The site on this target, a bacterial DUF433 domain-containing protein, is a largely helical surface where greasy side chains lie beside hydroxyl groups and acids. A binder has to cover the hydrocarbon without leaving polar groups buried and unpaired. Every structure and outcome described here is computed, and none has been measured.

Target sequence: MKNRIVIDPKIHPGKPIIKGTRIPITRIIGGLAGGMTVEELCTEYEISTEDVLACLSYATSLIEEQEFYPLQLRG

Starting binder, an 84-residue minibinder: MSEKYKRIIKRGEEFGKRIGLSEKQSKRLGYIFMAAKLAKMLEKQGAISPEKLLNFIAENIEKLGIDEKISIKILKEIMKLIEQ

In silico complex, binder last:
């Protein structure tokens, strides 16, 4: 869970992604909220359930860093 | 985002205000409610154990930096949410 989410200035600058991928966390959260199963997400993006949990955990902390522009929920 | 999850976030925010959390903590609690509901979905699908789900919820509540008595109130409300 720790260190699975990074901000890489070369990939979606300022937007958190799953480490080792180009996948923004909002795509994962939006997919779950929109009805994709975790199996579908893991297969589609070649990620683990731990990566999905890390996305969810990271989302709970974003408000402290973007107080004026809260995280928009995708899906 | 579906209206379902917007309502869940709002429920968490309003609960936080009701129990005396700051505006910032209450908004964060809204996202914790959403994350818990989504994590319960993973548990229902067999992707994580019930123990992993509980630990995930507890860790996210701990990040609020609040005392144990209030943390227990939040945990109880989240357990009601995810069992609906």
């Amino acid at each position: 869970m720790k260190n699975r989410i990074v901000i890489d200035p070369k990939i979606h600058p300022g937007k958190p992604i799953i480490k080792g991928t180009r996948i923004p966390i909002t795509r994962i959260i939006g997919g779950l909220a929109g009805g994709m199963t975790v199996e579908e997400l893991c297969t589609e993006y070649e990620i683990s359930t731990e990566d999905v949990l890390a996305c969810l955990s990271y989302a709970t902390s974003l408000i402290e860093e973007q107080e004026f522009y809260p995280l928009q929920l995708r899906g | 985002m579906s209206e379902k999850y917007k309502r869940i976030i709002k429920r968490g925010e309003e609960f936080g205000k009701r129990i005396g959390l700051s505006e910032k903590q209450s908004k964060r609690l809204g996202y914790i409610f959403m994350a818990a509901k989504l994590a319960k979905m993973l548990e229902k699908q067999g992707a994580i154990s019930p123990e992993k789900l509980l630990n995930f919820i507890a860790e996210n509540i701990e990040k609020l930096g609040i005392d144990e008595k209030i943390s227990i109130k939040i945990l109880k409300e989240i357990m009601k949410l995810i069992e609906q």

At the start, the binder's second and third helices face the target's Leu32, Val38, Leu53, Leu56, Ser57 and Thr60. Each candidate alters the binder and is compared with the best design so far.

The first candidate puts glutamate in place of Met1 and ranks about the same. The terminal methionine lies against the target's Ala33, Leu73 and Arg74, while glutamate finds no lasting partner. Those contacts appear dispensable, and the starting design stays.

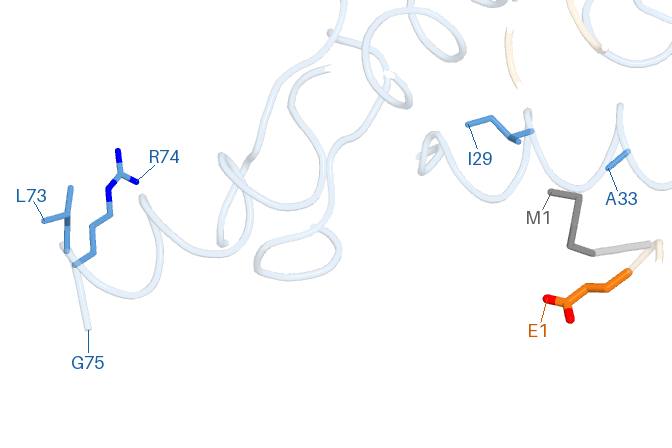
Glutamate in place of binder Met1 near target Ala33, Leu73 and Arg74, with the old side chain gray, the new one orange and target residues blue. Here and below, any dashes link polar atoms that lie close in one sampled model; the text follows the consensus of the predictions, so the two can differ.

With glutamine in place of Asn60, on the third helix, predicted binding is stronger. Asparagine hydrogen-bonds to the target's Thr60; glutamine, one carbon longer, reaches Ser57 as well. The added length probably suits the spacing of these hydroxyls, and the change is carried forward.

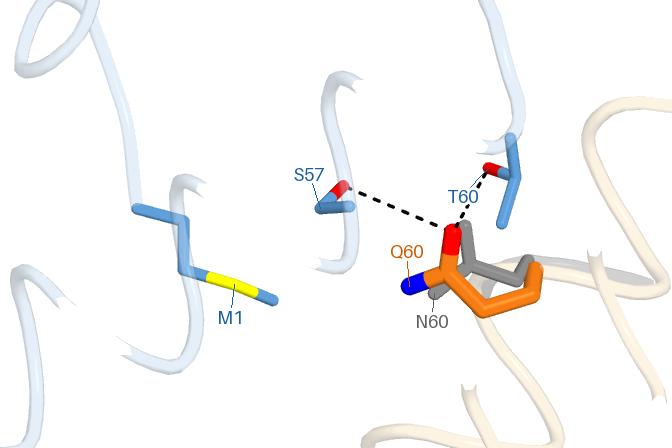
Glutamine in place of binder Asn60, with target Ser57 and Thr60.

Glutamate in place of Lys24, on the second helix, leaves the ranking essentially unchanged. Lysine rests against the target's Ile63, which glutamate only grazes. Charge seems to matter little here, and the change is not kept.

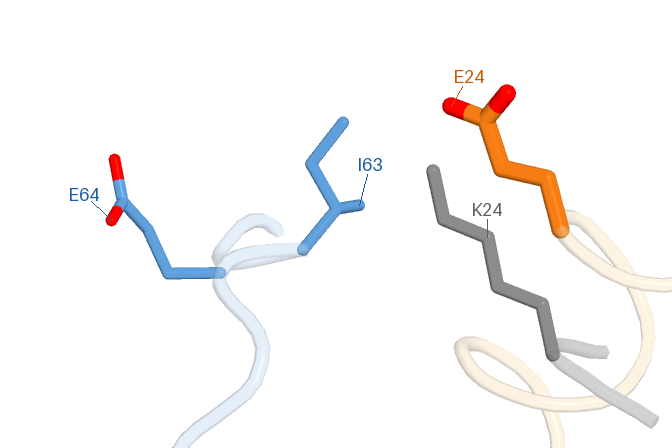
Glutamate in place of binder Lys24, with target Ile63 and Glu64.

A candidate with isoleucine in place of Arg28 and asparagine in place of Ala47 ranks far worse. Before the changes, arginine on the second helix hydrogen-bonds to the backbone of the target's Thr60 and touches Ile63, while the loop alanine meets the target's Val38. Afterward no reliable binding pose emerges, and either change could be responsible.

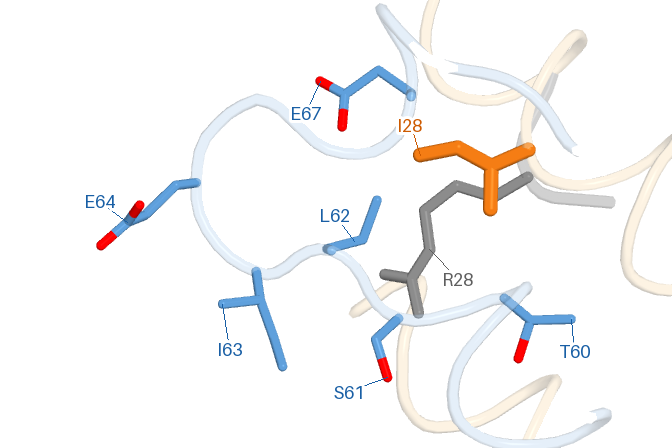
Isoleucine in place of binder Arg28, with target Thr60, Ile63 and Glu64.

Predicted affinity falls sharply with lysine in place of Tyr5. This first-helix ring lies against the target's Ala33, and without it the binder cannot be placed with confidence. So small a contact hardly explains the loss; the ring may also support the binder's fold.

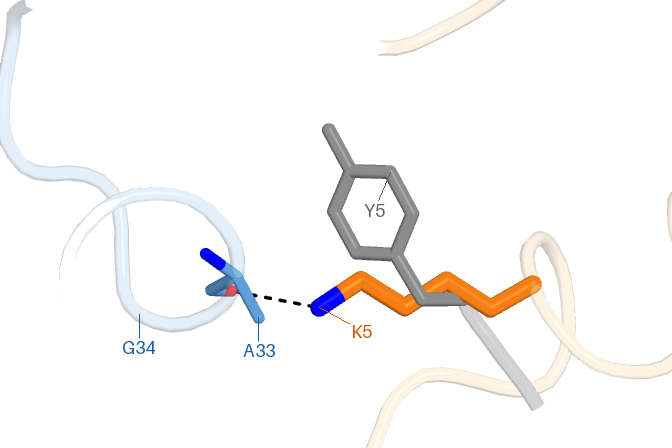
Lysine in place of binder Tyr5, with target Ala33 and Gly34.

Aspartate in place of Ala35, midway along the second helix, ranks much lower. Alanine just brushes the target's Leu56 and Thr60, and the aspartate version has no dependable pose. The likely cost is stripping water from a carboxylate beside a leucine.

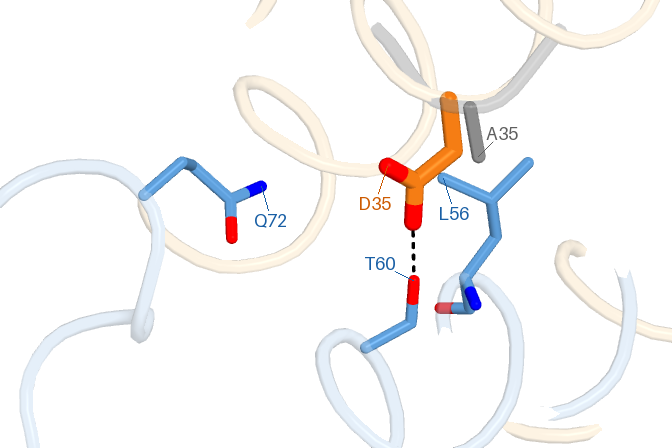
Aspartate in place of binder Ala35, with target Leu56 and Thr60.

With leucine in place of Arg28 and alanine in place of Lys37, predicted binding is weaker. Leucine lies against the target's Thr60, Ile63 and Glu64 but cannot make arginine's backbone hydrogen bond. Binder position 37 has no stable contact either way, which casts suspicion on the leucine without isolating it.

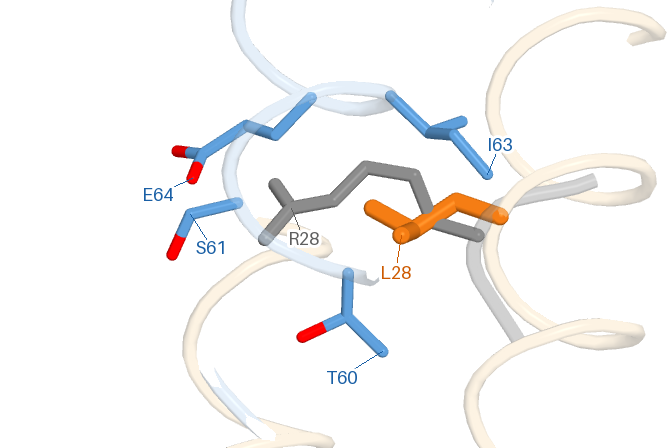
Leucine in place of binder Arg28, with target Thr60, Ile63 and Glu64.

Asparagine in place of Lys63, on the third helix, ranks worse. Lysine hydrogen-bonds to the target's Ser57, including its backbone, whereas asparagine holds on to nothing. It is probably too short to span the gap.

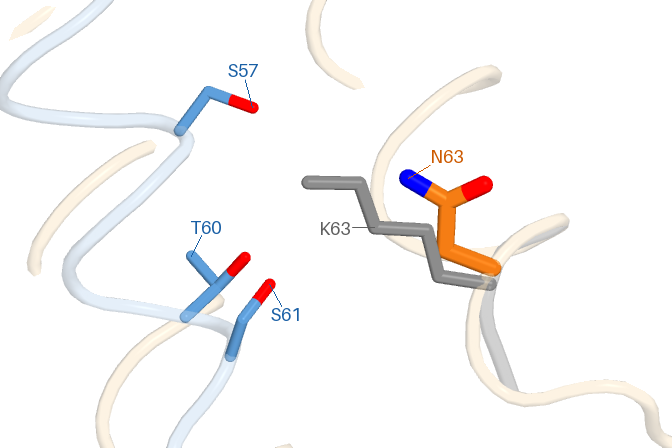
Asparagine in place of binder Lys63, with target Ser57, Thr60 and Ser61.

Predicted affinity rises with methionine in place of Leu42 and leucine in place of Ile82, and both are carried forward. On the second helix, methionine keeps leucine's contacts with the target's Val38, Val52 and Leu53 but loses Leu32. Position 82, on the fourth helix, has no regular target contact before or after. The contacts do not explain the gain, and neither change can be credited alone.

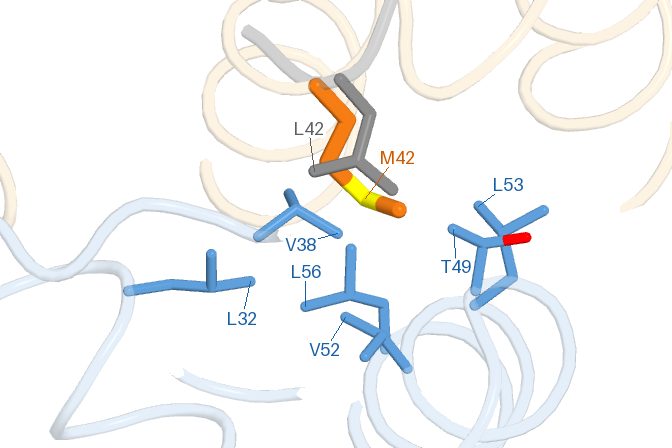
Methionine in place of binder Leu42, with target Leu32, Val38, Val52 and Leu53.

Asparagine in place of Tyr31 together with phenylalanine in place of Leu38, both on the second helix, ranks about level. Tyrosine only skims the target's Ala59 and Thr60, while asparagine hydrogen-bonds to the backbone of Ala59 and Leu62. Phenylalanine keeps leucine's hold on the target's Leu32, Ala33 and Leu56 and adds Ile29. The new contacts bring no net benefit, so the pair is left behind.

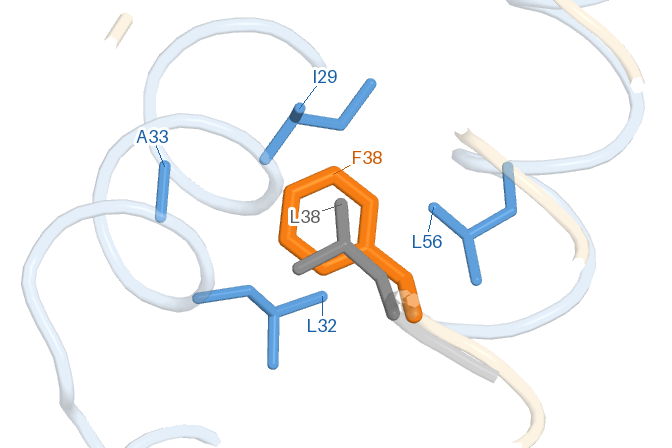
Phenylalanine in place of binder Leu38, with target Ile29, Leu32, Ala33 and Leu56.

Predicted binding is much weaker with leucine in place of Met34 and glutamate in place of Gln45, also on the second helix. Leucine loses methionine's faint touch on the target's Leu73. Glutamate, like glutamine, meets the target's Thr37 and hydrogen-bonds to the backbone of Val38. Such small shifts leave the drop unexplained, though the new negative charge may be unwelcome near the target's Glu39.

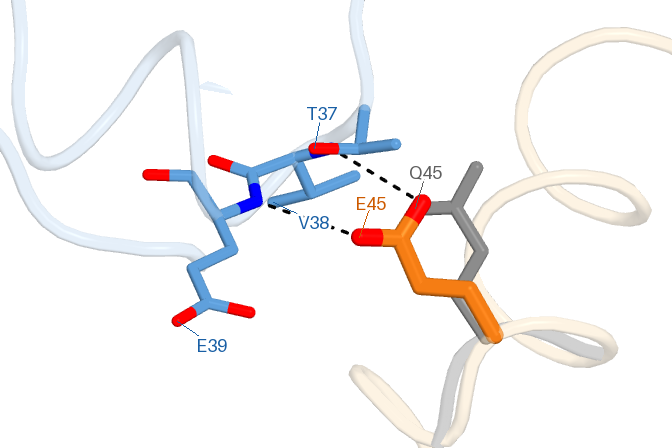
Glutamate in place of binder Gln45, with target Thr37, Val38 and Glu39.

Tryptophan in place of Arg28 ranks far lower. In the best design so far, arginine only grazes the target's Thr60 and Ser61; tryptophan covers Thr60, Ile63 and Glu64 and hydrogen-bonds to the Thr60 backbone. That bond is evidently not enough. Every replacement tried here removes a positive charge near the target's Glu64, a possible common cause.

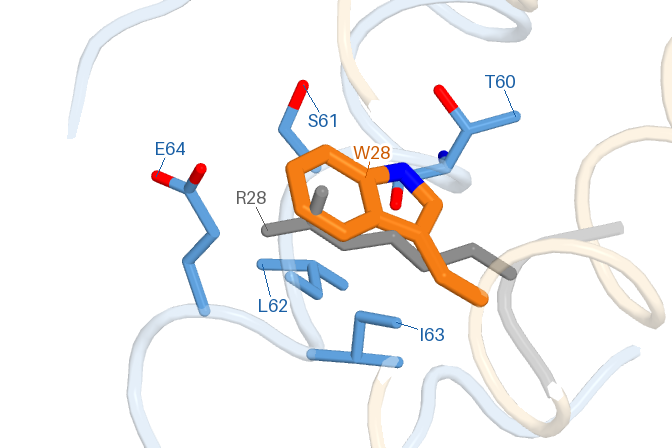
Tryptophan in place of binder Arg28, with target Thr60, Ile63 and Glu64.

Methionine in place of Ile9, combined with tyrosine in place of Leu38, ranks much worse. Position 9, on the first helix, stays clear of the target. Tyrosine meets the same target residues as leucine, Leu32, Ala33 and Leu56, while binder Tyr5 loses Ala33. Since phenylalanine appears tolerated, burying a hydroxyl may be the problem, although the methionine could also disturb the fold.

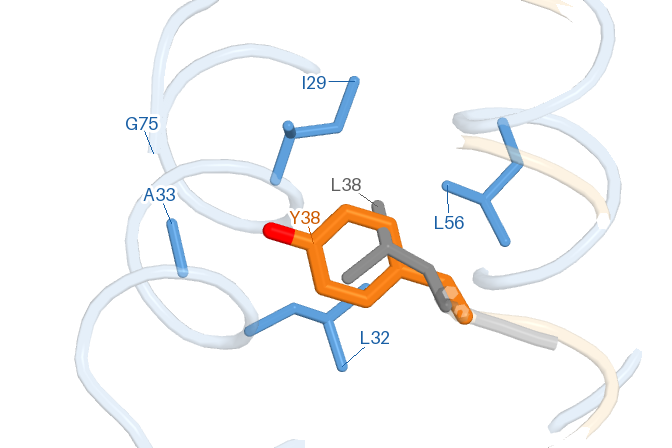
Tyrosine in place of binder Leu38, with target Leu32, Ala33 and Leu56.

With isoleucine in place of Lys27 and alanine in place of Leu38, predicted affinity falls steeply. Position 27, on the second helix, has no persistent target contact in either form. Alanine still reaches the target's Leu56 but gives up Leu32 and Ala33. A gap in the hydrophobic packing is plausible, though the changes are not tested apart.

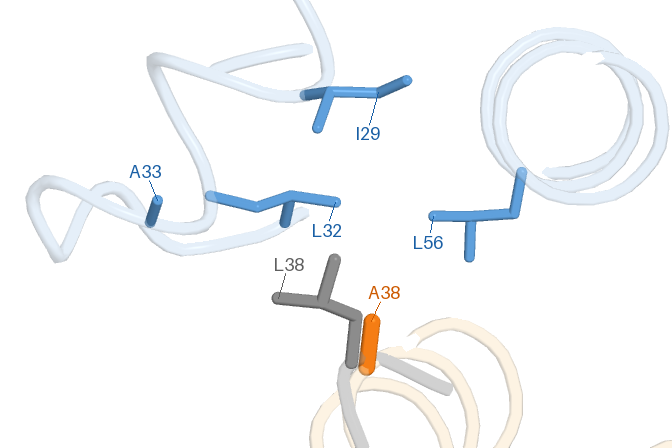
Alanine in place of binder Leu38, with target Leu32, Ala33 and Leu56.

Methionine in place of Ala35 ranks higher and is carried forward. Where alanine scarcely reaches the target's Leu56 and Thr60, methionine settles against both and extends to Ile29, Ala59 and Phe68. Together with the aspartate result, this suggests a roomy hydrophobic pocket that rewards filling and resists negative charge.

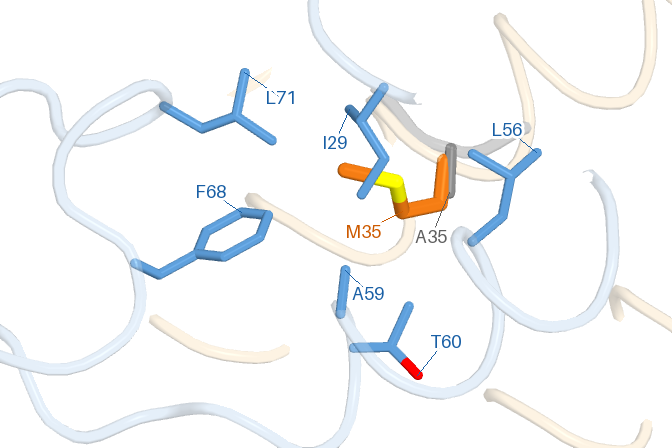
Methionine in place of binder Ala35, with target Ile29, Leu56, Ala59, Thr60 and Phe68.

Threonine in place of Met41, on the second helix, makes no appreciable difference to predicted binding. Both side chains make only glancing contact with the target's Leu32, so little seems to be at stake, and methionine stays.

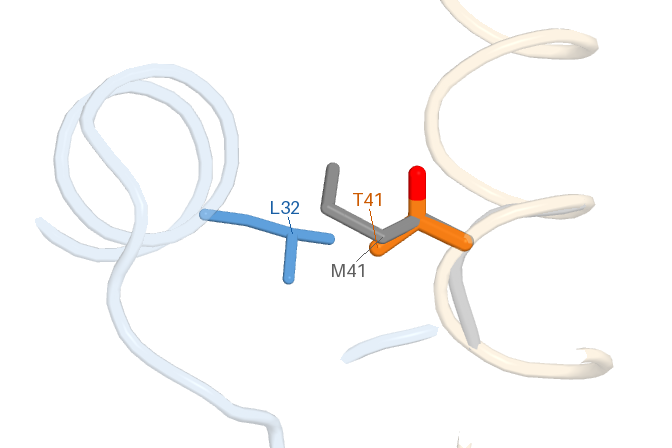
Threonine in place of binder Met41, with target Leu32.

The best design overall carries Met35, Met42, Gln60 and Leu82. It ranks far better than the start, and its interface is predicted with confidence.

Final binder: MSEKYKRIIKRGEEFGKRIGLSEKQSKRLGYIFMMAKLAKMMEKQGAISPEKLLNFIAEQIEKLGIDEKISIKILKEIMKLLEQ

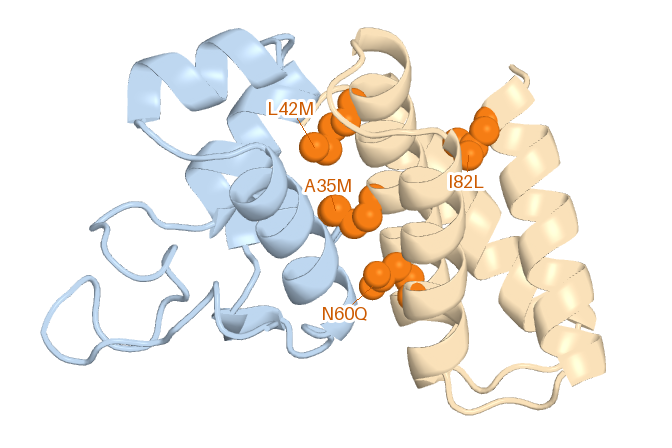
The final complex, with the target pale blue, the binder pale orange and side chains that differ from the start as orange spheres.

The predictions favor a well-filled hydrophobic center on the binder's second helix. Position 35 suits a long nonpolar side chain reaching the target's Ile29, Leu56 and Phe68. Position 38 suits leucine, or perhaps phenylalanine, against the target's Leu32 and Ala33, and position 42 accommodates methionine against Val38, Val52 and Leu53. Binder Ile48 and Phe56 add packing on the target's Leu53, and binder Lys52 forms a salt bridge with the target's Glu50, though none of these was varied.

Beside that center, the predictions favor long hydrogen-bond donors, binder Gln60 and Lys63, facing the target's Ser57 and Thr60. They also favor keeping binder Tyr5 and Arg28, despite their modest contacts, while positions 1, 24 and 41 look permissive. They disfavor aspartate at 35, lysine at 5, a short side chain at 63 and hydrophobic replacements at 28. Less certainly, because the evidence comes from paired changes, they argue against alanine or tyrosine at 38 and glutamate at 45.